Heavy- and light-chain mutations in an antibody against a DUF86 domain-containing protein

The target is a DUF86 domain-containing protein, and the sequence shown may be one domain of it: MSREYNLYLRDILEAIGRINRYTRGMNYEEFLANDLVQGGVIRNLMVIGEAVKLIPEPLKCEHADISWRKIAGMRDILIHAYFGIHNEII
The starting antibody has a heavy chain (HC) and a light chain (LC), each numbered sequentially from its first residue: VH: EVQLVQSGGGLVKPGGSLRLSCAASGITFSRSIMSWVRQAPGKGLEWVSVIFSGDYINYADSVKGRFTISRDNSKNTLYLQMNSLRAEDTAVYYCARIDLLIFEGPYFDYWGQGTLVTVSS VL: DIQMTQSPSSLSASVGDRVTITCRASQSIGSDLNWYQQKPGKAPKLLIYAASNLQSGVPSRFSGSGSETEFTLTISSLHPDDFATYYCQQDYDLTPWTFGQGTKVEIK

Predicted structure:
Amino acid sequence: MSREYNLYLRDILEAIGRINRYTRGMNYEEFLANDLVQGGVIRNLMVIGEAVKLIPEPLKCEHADISWRKIAGMRDILIHAYFGIHNEII
Amino acid sequence: EVQLVQSGGGLVKPGGSLRLSCAASGITFSRSIMSWVRQAPGKGLEWVSVIFSGDYINYADSVKGRFTISRDNSKNTLYLQMNSLRAEDTAVYYCARIDLLIFEGPYFDYWGQGTLVTVSS
Amino acid sequence: DIQMTQSPSSLSASVGDRVTITCRASQSIGSDLNWYQQKPGKAPKLLIYAASNLQSGVPSRFSGSGSETEFTLTISSLHPDDFATYYCQQDYDLTPWTFGQGTKVEIK
Repeated sequence: MSREYNLYLRDILEAIGRINRYTRGMNYEEFLANDLVQGGVIRNLMVIGEAVKLIPEPLKCEHADISWRKIAGMRDILIHAYFGIHNEII
Repeated sequence: EVQLVQSGGGLVKPGGSLRLSCAASGITFSRSIMSWVRQAPGKGLEWVSVIFSGDYINYADSVKGRFTISRDNSKNTLYLQMNSLRAEDTAVYYCARIDLLIFEGPYFDYWGQGTLVTVSS
Repeated sequence: DIQMTQSPSSLSASVGDRVTITCRASQSIGSDLNWYQQKPGKAPKLLIYAASNLQSGVPSRFSGSGSETEFTLTISSLHPDDFATYYCQQDYDLTPWTFGQGTKVEIK
């Protein structure tokens, strides 16, 4: 039972790890200027969003070491930034 | 050199309106995260509102529905429209830029000089 | 909202003293805490970000430590320029961001 949800937790942690590597030392202004990083980050944020839906709330409480609110907030900000840029593409 | 130069404060009666302005230089304004923070006389700092480069805008509960943050990228200027003002809105209002490292979190790295708003009968 | 509580609310100290200010969060916030200095009539100035990182241009006598719910700002040897009010601020939530009520550091 909990082993099935460990696969989703692993997917989330791996996606966060990829985003951290892609954005190492990068701020919001630099993200807006880098199309390659944006693409890589957006793909991994979509993985996180789908996997988080499949994790029961009690299991999220057990993993308080994961900042679920910060993940959701940052995902929302970066996705809106990405689509804002591409909606205004030249 | 980064500069945030504020204007637009003053005395207003309860229920009145004011618009604050913050002119930015030395930053890429169109890509910057901008915020308003206020400080009531003799009190601490209170976050008011934030605007990102995209569509993300948010407000403190105490001002939501009454205040509107906006920006004009062609003038490098940030605005705060304050409506339905109350005595408790009396404060020095600061504009500030936020530096946000991805998944690290935001901090206020440059501040304007502050603008006093007094709401009094 | 995450509440930030500073202690003490004020303190008196002499030049050369070691000063310690604490900030406590109402929940665990990891290392998502910043420190600001504000002098009378001036805008706040960032000192410390992410609990322990010194902002560029800030003297090395300032340091930050702590994690989770309890954080400390230390001035190893107080200078005349350090008499000011100090604020902590959490950025664990993307919004709302909240500040401590401040700690005033005064002469004597």
Every interface here is a computer model, and every binding effect is a prediction scored from those models; nothing was measured.

Q: Asp93 sits in the third binding loop of the LC (CDR-L3). The starting antibody is the first parent sequence, and its modelled pose is too uncertain to say what Asp93 touches. Would mutating LC aspartate 93 to glutamine likely compromise the hold of the binder on the target?

A: Unlikely; the predicted hold stays about the same, so the parent sequence is unchanged. The mutation removes a negative charge and keeps a polar side chain. The mutant's pose is just as uncertain, so the models offer no contact to explain the result.

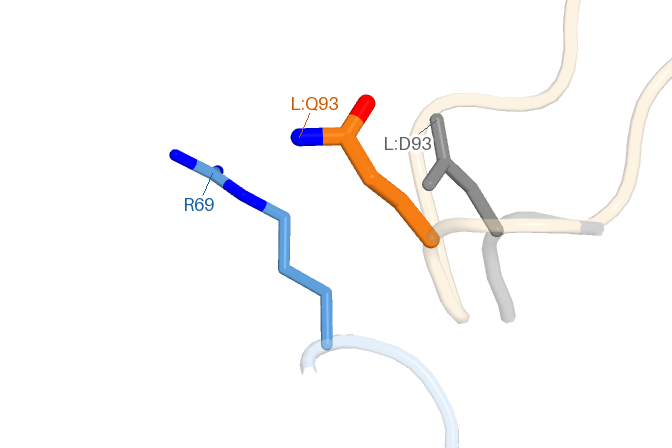
Close-up of LC aspartate 93 to glutamine, with the old side chain in gray, the new one in orange and the target's Arg69 in blue. Dashes in these pictures mark polar contacts in a single prediction; the description keeps to bonds found in a majority of the models.

Q: Ser53 lies in the second HC loop (CDR-H2), and its contacts in the parent sequence are also unknown. After HC serine 53 is mutated to valine, how well does this binder bind?

A: Probably better than before, and this mutant becomes the new parent sequence. It now has a readable pose. Val53 sits against the target's Tyr28, Leu32, Ala81 and Ile85, and its backbone hydrogen-bonds to Tyr28. A likely reason is that a greasy side chain suits this largely nonpolar patch of helices better than a small polar one.

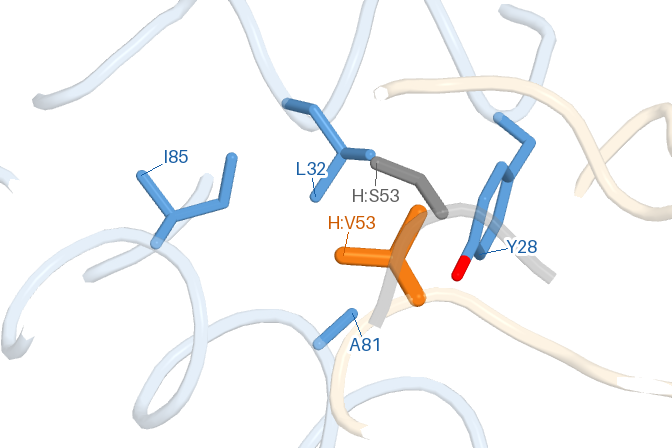
Close-up of HC serine 53 to valine, with the target's Tyr28, Leu32, Ala81 and Ile85.

Q: Leu100 is in the third HC loop (CDR-H3). In the parent sequence it rests against the target's Tyr28 and Met74, and its backbone hydrogen-bonds to the backbone of Tyr28. What's the likely effect of mutating HC leucine 100 to phenylalanine?

A: Likely a loss in binding, so the parent sequence stays. The mutant no longer gives a dependable pose, so its new contacts can't be read. Phenylalanine is also hydrophobic, which suggests that size or shape, rather than greasiness, is the problem.

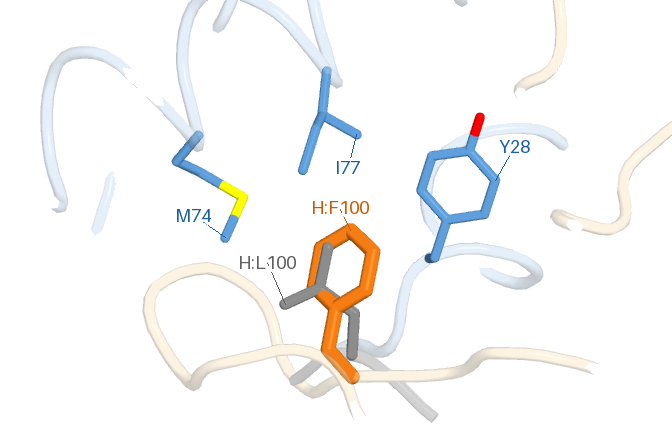
Close-up of HC leucine 100 to phenylalanine, with the target's Tyr28, Met74 and Ile77.

Q: Two residues along the same loop, Ile102 nestles against the target's Thr23, Asn27 and Leu78, while its backbone pairs with that of Met26. True or false: with HC isoleucine 102 mutated to serine, the binder no longer binds the target as well as the parent sequence.

A: True; it is predicted to bind far less well, and the parent sequence stays. The modelled pose becomes unreliable. Serine is smaller and polar, so the likely cost is the hydrophobic contact that isoleucine supplies here.

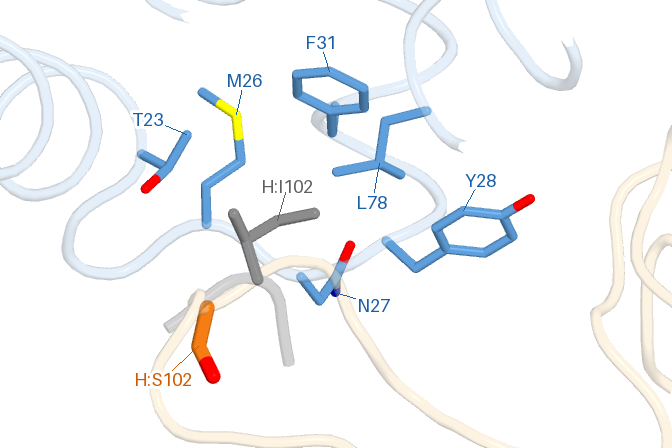
Close-up of HC isoleucine 102 to serine, with the target's Thr23, Met26, Asn27, Tyr28, Phe31 and Leu78.

Q: Tyr56, in CDR-H2, lies against the target's Asp76, Ile77 and His80, all on a helix. How does mutating HC tyrosine 56 to arginine change affinity for the target?

A: Probably lowers it, and by a large margin, so the mutation is not kept. One might hope for arginine to pair with the acidic Asp76, but the mutant yields no trustworthy pose showing that. The likely loss is the broad aromatic surface of tyrosine, which a charged, flexible chain doesn't replace.

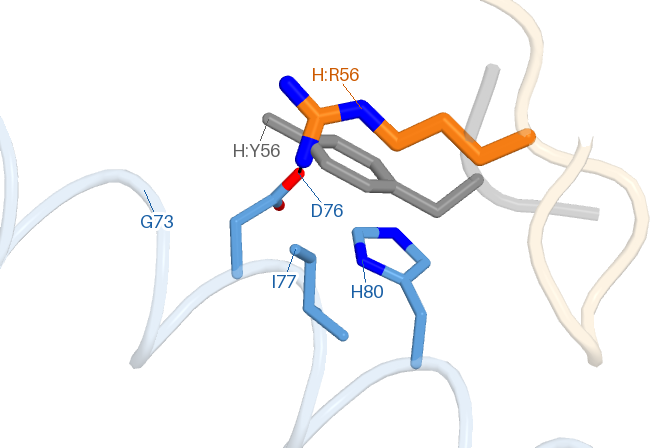
Close-up of HC tyrosine 56 to arginine, with the target's Gly73, Asp76, Ile77 and His80.

Q: Gly54 is next to the valine gained earlier in CDR-H2. Having no side chain, it makes only slight contact with the target's His80 and Gly84. Would mutating HC glycine 54 to leucine likely compromise the hold of the binder on the target?

A: Yes, likely compromising it severely, and the parent sequence stays. The pose can no longer be modelled with confidence. Although leucine is hydrophobic, it adds bulk where glycine had almost none, so crowding is a plausible reason.

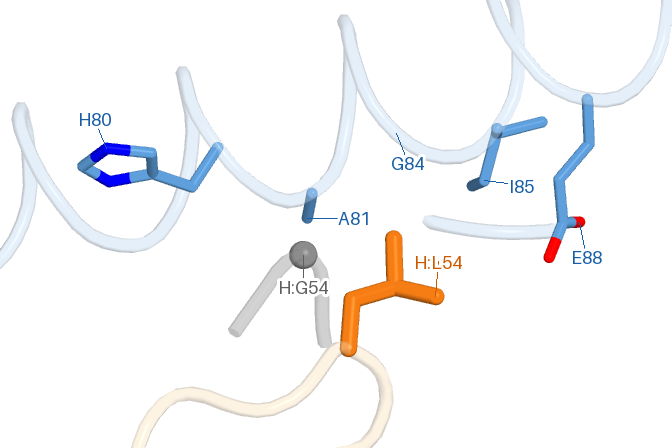
Close-up of HC glycine 54 to leucine, with the target's His80, Ala81, Gly84, Ile85 and Glu88.

Q: Arg31, in the first HC loop (CDR-H1), lies along the target's Leu32 and Ala33. After HC arginine 31 is mutated to lysine, how well does this binder bind?

A: Probably less well than before, so arginine stays. Lys31 still touches Leu32 but not Ala33. Elsewhere, the HC loses Val53's backbone hydrogen bond to Tyr28, Arg97's salt bridge with Glu29 and Asp99's hydrogen bond to Asn27. New hydrogen bonds appear from the backbone of HC Gly105 to Lys70, from LC Asp32 to Ser67, and between the backbones of LC Tyr92 and Lys70. Since lysine keeps the positive charge, the reduced coverage may matter more than charge.

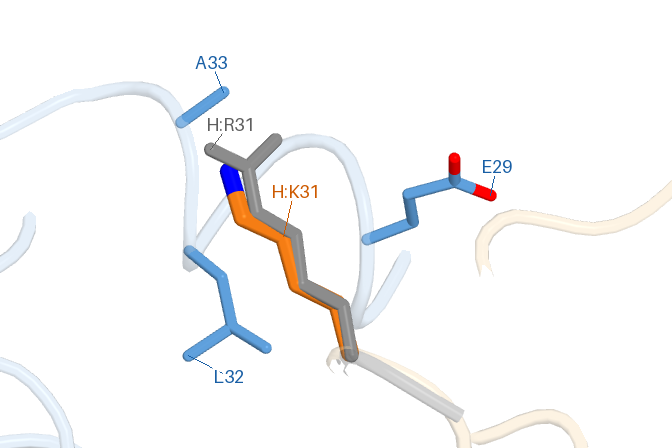
Close-up of HC arginine 31 to lysine, with the target's Glu29, Leu32 and Ala33.

Q: Back in CDR-H3, Leu100 still sits against the target's Tyr28 and Met74, with its backbone paired to that of Tyr28. What's the likely effect of mutating HC leucine 100 to isoleucine?

A: Likely a large loss in binding, and the parent sequence stays. Again, no dependable pose emerges. Isoleucine is as greasy as leucine and similar in size, but it branches closer to the backbone. Together with the phenylalanine mutant, this suggests that the site is sensitive to side-chain shape.

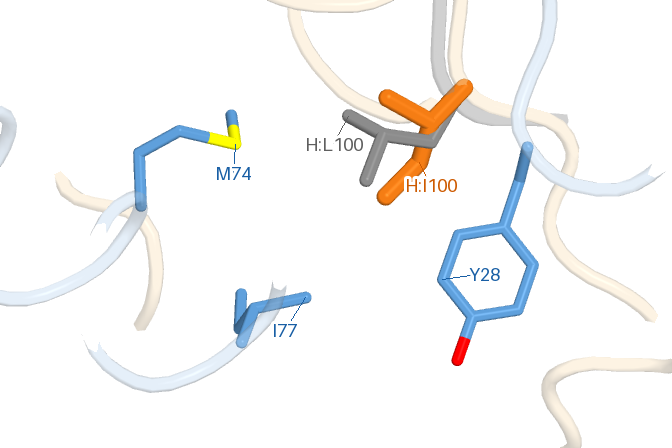
Close-up of HC leucine 100 to isoleucine, with the target's Tyr28, Met74 and Ile77.

Q: Pro106 is near the end of CDR-H3 and has no lasting contact with the target. True or false: with HC proline 106 mutated to isoleucine, the binder no longer binds the target as well as the parent sequence.

A: False; it is predicted to bind better, and this mutant becomes the new parent sequence, carrying Val53 and Ile106. Ile106 only grazes the target's Met74, while HC Leu100 now also reaches Ile77. A little extra hydrophobic contact may help, but such small changes don't fully account for the gain.

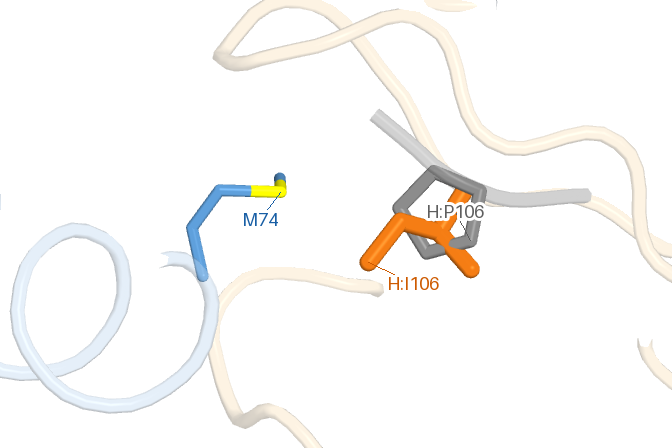
Close-up of HC proline 106 to isoleucine, with the target's Met74.

Q: With a readable pose, LC Asp93 is now seen to form a salt bridge with the target's Arg69. How does mutating LC aspartate 93 to arginine change affinity for the target?

A: Probably lowers it, so aspartate stays. The new arginine sits close to Arg69, placing two positive charges near each other, and LC Tyr92 loses its contact with Arg69. Repulsion between like charges is the likely reason.

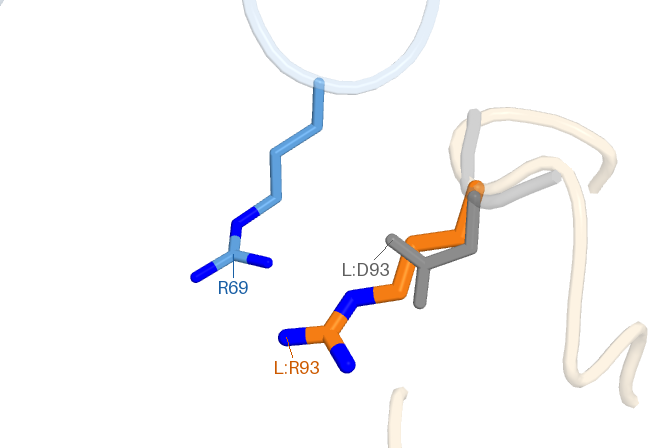
Close-up of LC aspartate 93 to arginine, with the target's Arg69.

Q: Asp32 is in the first LC loop (CDR-L1), where it touches the target's Lys70 and forms a salt bridge with it. Would mutating LC aspartate 32 to asparagine likely compromise the hold of the binder on the target?

A: Yes, likely compromising it, and the parent sequence stays. Asn32 still hydrogen-bonds to Lys70, and the backbone of LC Asp91 adds another hydrogen bond there. However, HC Arg97 loses its salt bridge with Glu29, HC Leu100 its contact with Ile77, and LC Tyr92 its contact with Arg69. The likely local cost is the negative charge that matched Lys70.

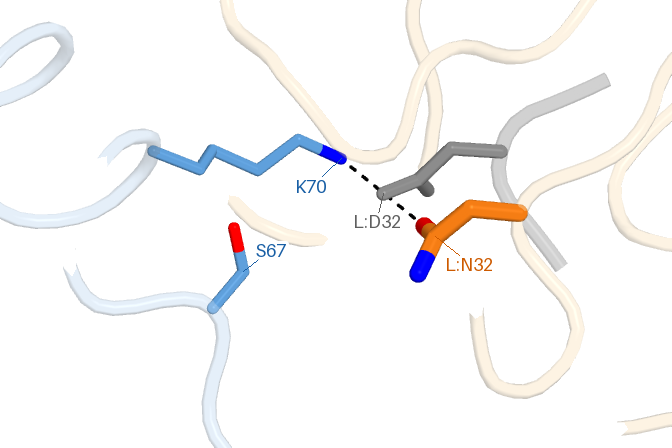
Close-up of LC aspartate 32 to asparagine, with the target's Ser67 and Lys70.

Q: The next mutant changes both chains at once. HC Asp99, in CDR-H3, hydrogen-bonds to the target's Asn27; LC Asp93 holds its salt bridge with Arg69. After HC aspartate 99 is mutated to tyrosine and LC aspartate 93 to serine, how well does this binder bind?

A: Probably better than before, and both mutations enter the new parent sequence. Tyr99 keeps the hydrogen bond to Asn27 and also lies against it, while Ser93 makes only light contact with Arg69. Nearby, HC Ile102 now touches Asn27, and the side chain of HC Glu104 hydrogen-bonds to the backbone of Gly25. The larger surface of tyrosine may help, but the two mutations were not tested apart, so neither can be credited alone.

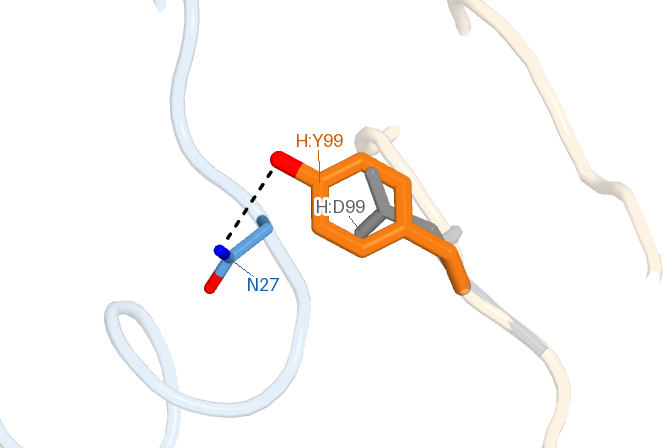
Close-up of HC aspartate 99 to tyrosine, made together with LC aspartate 93 to serine, with the target's Asn27.

Q: Ser32, in CDR-H1, has no lasting contact with the target. What's the likely effect of mutating HC serine 32 to alanine?

A: Likely no real change, so the parent sequence stays. Ala32 makes no lasting contact either. Removing a small polar group that the target doesn't appear to use would be expected to matter little.

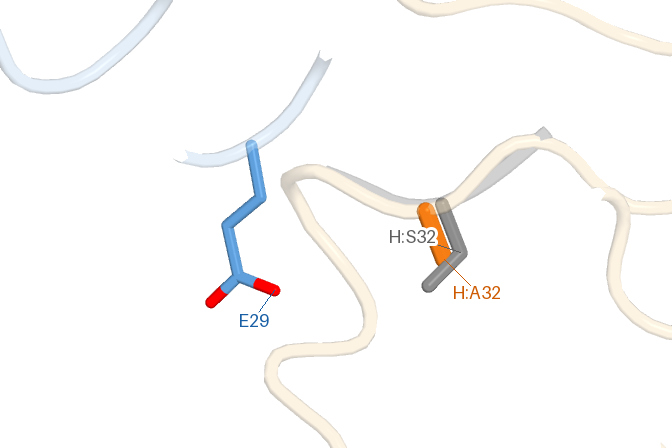
Close-up of HC serine 32 to alanine, with the target's Glu29.

Q: Phe52, in CDR-H2, rests against the target's Ile77. True or false: with HC phenylalanine 52 mutated to isoleucine, the binder no longer binds the target as well as the parent sequence.

A: True; it is predicted to bind far less well, and phenylalanine stays. Ile52 still touches Ile77, but HC Val53 loses its backbone hydrogen bond to Tyr28, Tyr56 its contact with Asp76, and Ile102 its contact with Asn27. Three contacts appear in the HC: Ser32 with Glu29, Phe103 with Leu45 and Ile106 with Met74. Isoleucine lacks the aromatic ring, which may be needed to support the neighboring contacts.

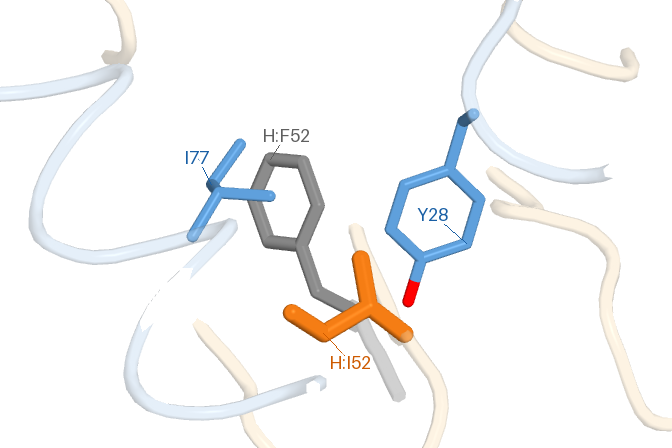
Close-up of HC phenylalanine 52 to isoleucine, with the target's Tyr28 and Ile77.

Q: In the current parent sequence, HC Arg31 lies against the target's Leu32, and its side chain hydrogen-bonds to that residue's backbone. How does mutating HC arginine 31 to phenylalanine change affinity for the target?

A: Probably leaves it about unchanged, so arginine stays. Phe31 gives up the hydrogen bond but spreads over Leu32, Ala33 and Ile85. Added hydrophobic contact may offset the lost polar one, which would also fit the idea that coverage matters more here than charge.

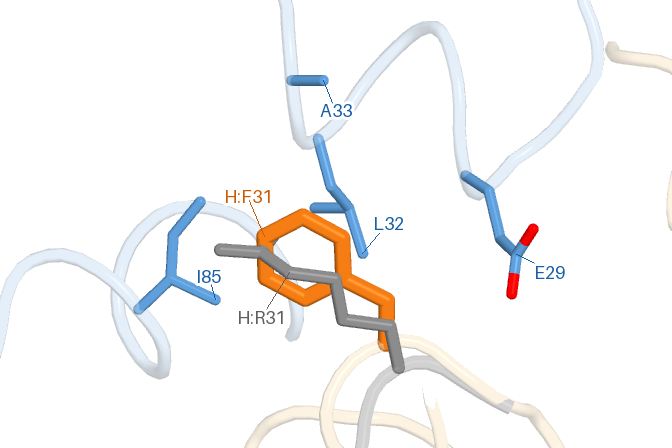
Close-up of HC arginine 31 to phenylalanine, with the target's Glu29, Leu32, Ala33 and Ile85.

Q: Leu94, in CDR-L3, sits against the target's Lys70, Gly73, Met74 and Ile77. Would mutating LC leucine 94 to phenylalanine likely compromise the hold of the binder on the target?

A: Yes, likely compromising it, so leucine stays. Phe94 keeps Gly73, Met74 and Ile77 but loses Lys70, and HC Glu104 loses its hydrogen bond to the backbone of Gly25. HC Arg31 gains Ala33, Ser32 gains a hydrogen bond to Glu29, and Phe103 gains Leu45, yet these don't seem to compensate. The bulkier ring may fit less well than leucine.

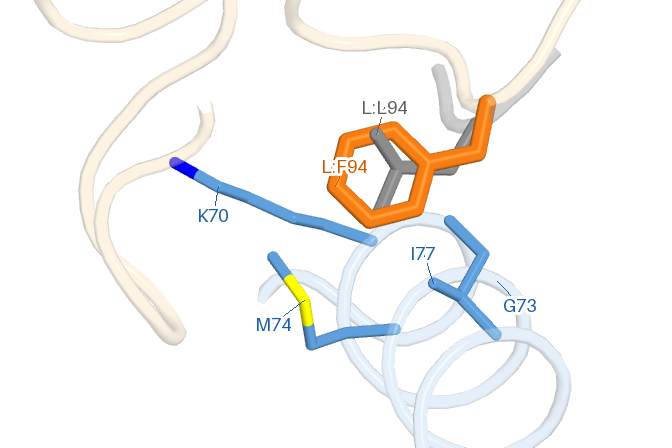
Close-up of LC leucine 94 to phenylalanine, with the target's Lys70, Gly73, Met74 and Ile77.

Q: Phe103, in CDR-H3, rests against the target's Ile19 and Met74, and its backbone hydrogen-bonds to Lys70. After HC phenylalanine 103 is mutated to proline, how well does this binder bind?

A: Probably far less well than before, and the parent sequence stays. Pro103 has only faint contact with Asn20, Lys70 and Met74. HC Leu101 loses Asn27, and HC Glu104 loses its side-chain bond to Gly25. In exchange, the backbone of Glu104 hydrogen-bonds to Lys70, and LC Asp91 forms a salt bridge with it. The likely reason is the loss of a large aromatic side chain from a hydrophobic contact.

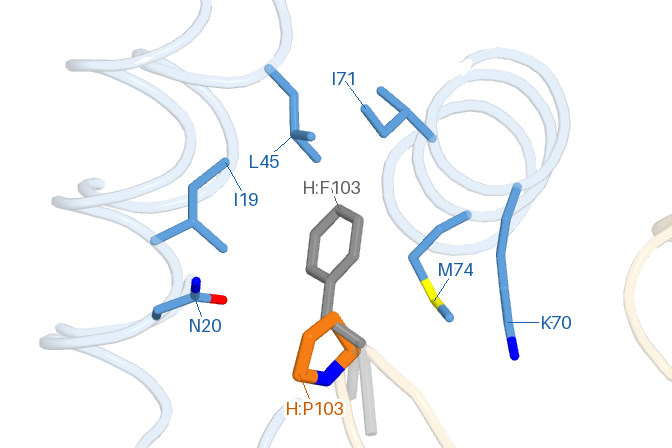
Close-up of HC phenylalanine 103 to proline, with the target's Ile19, Asn20, Leu45, Lys70, Ile71 and Met74.

Q: Which sequence comes out best overall?

A: The best is the parent sequence left standing after the last mutant. It carries valine 53, tyrosine 99 and isoleucine 106 in the HC and serine 93 in the LC. It is predicted to bind far better than the starting antibody, though its modelled interface is only moderately certain.

The best predicted antibody, HC and LC: VH: EVQLVQSGGGLVKPGGSLRLSCAASGITFSRSIMSWVRQAPGKGLEWVSVIFVGDYINYADSVKGRFTISRDNSKNTLYLQMNSLRAEDTAVYYCARIYLLIFEGIYFDYWGQGTLVTVSS VL: DIQMTQSPSSLSASVGDRVTITCRASQSIGSDLNWYQQKPGKAPKLLIYAASNLQSGVPSRFSGSGSETEFTLTISSLHPDDFATYYCQQDYSLTPWTFGQGTKVEIK

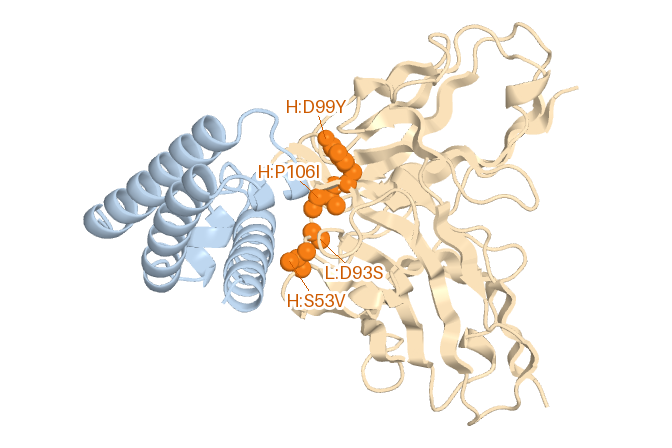
The whole final complex, with the target in pale blue, the binder in pale orange and the side chains that differ from the start as orange spheres.

Q: What does this target want from a binder?

A: The predictions favor a hydrophobic HC surface against the target's helices, with polar contacts around its edge. In CDR-H2, they favor phenylalanine at 52, valine at 53 and tyrosine at 56, with glycine left at 54, where leucine is predicted to be costly. In CDR-H3, leucine at 100 looks hard to replace even with other greasy residues, while isoleucine at 102 and phenylalanine at 103 suit nonpolar contacts. Isoleucine at 106 is favored over proline, for reasons the contacts only partly show.

At HC 31, arginine and phenylalanine look about equal and lysine worse; HC 32 seems free to be serine or alanine. On the LC, the predictions favor an acidic residue at 32 facing Lys70 and leucine at 94. Position 93 should avoid a positive charge near Arg69. Serine there and tyrosine at HC 99 are favored as a pair, with their separate shares unknown.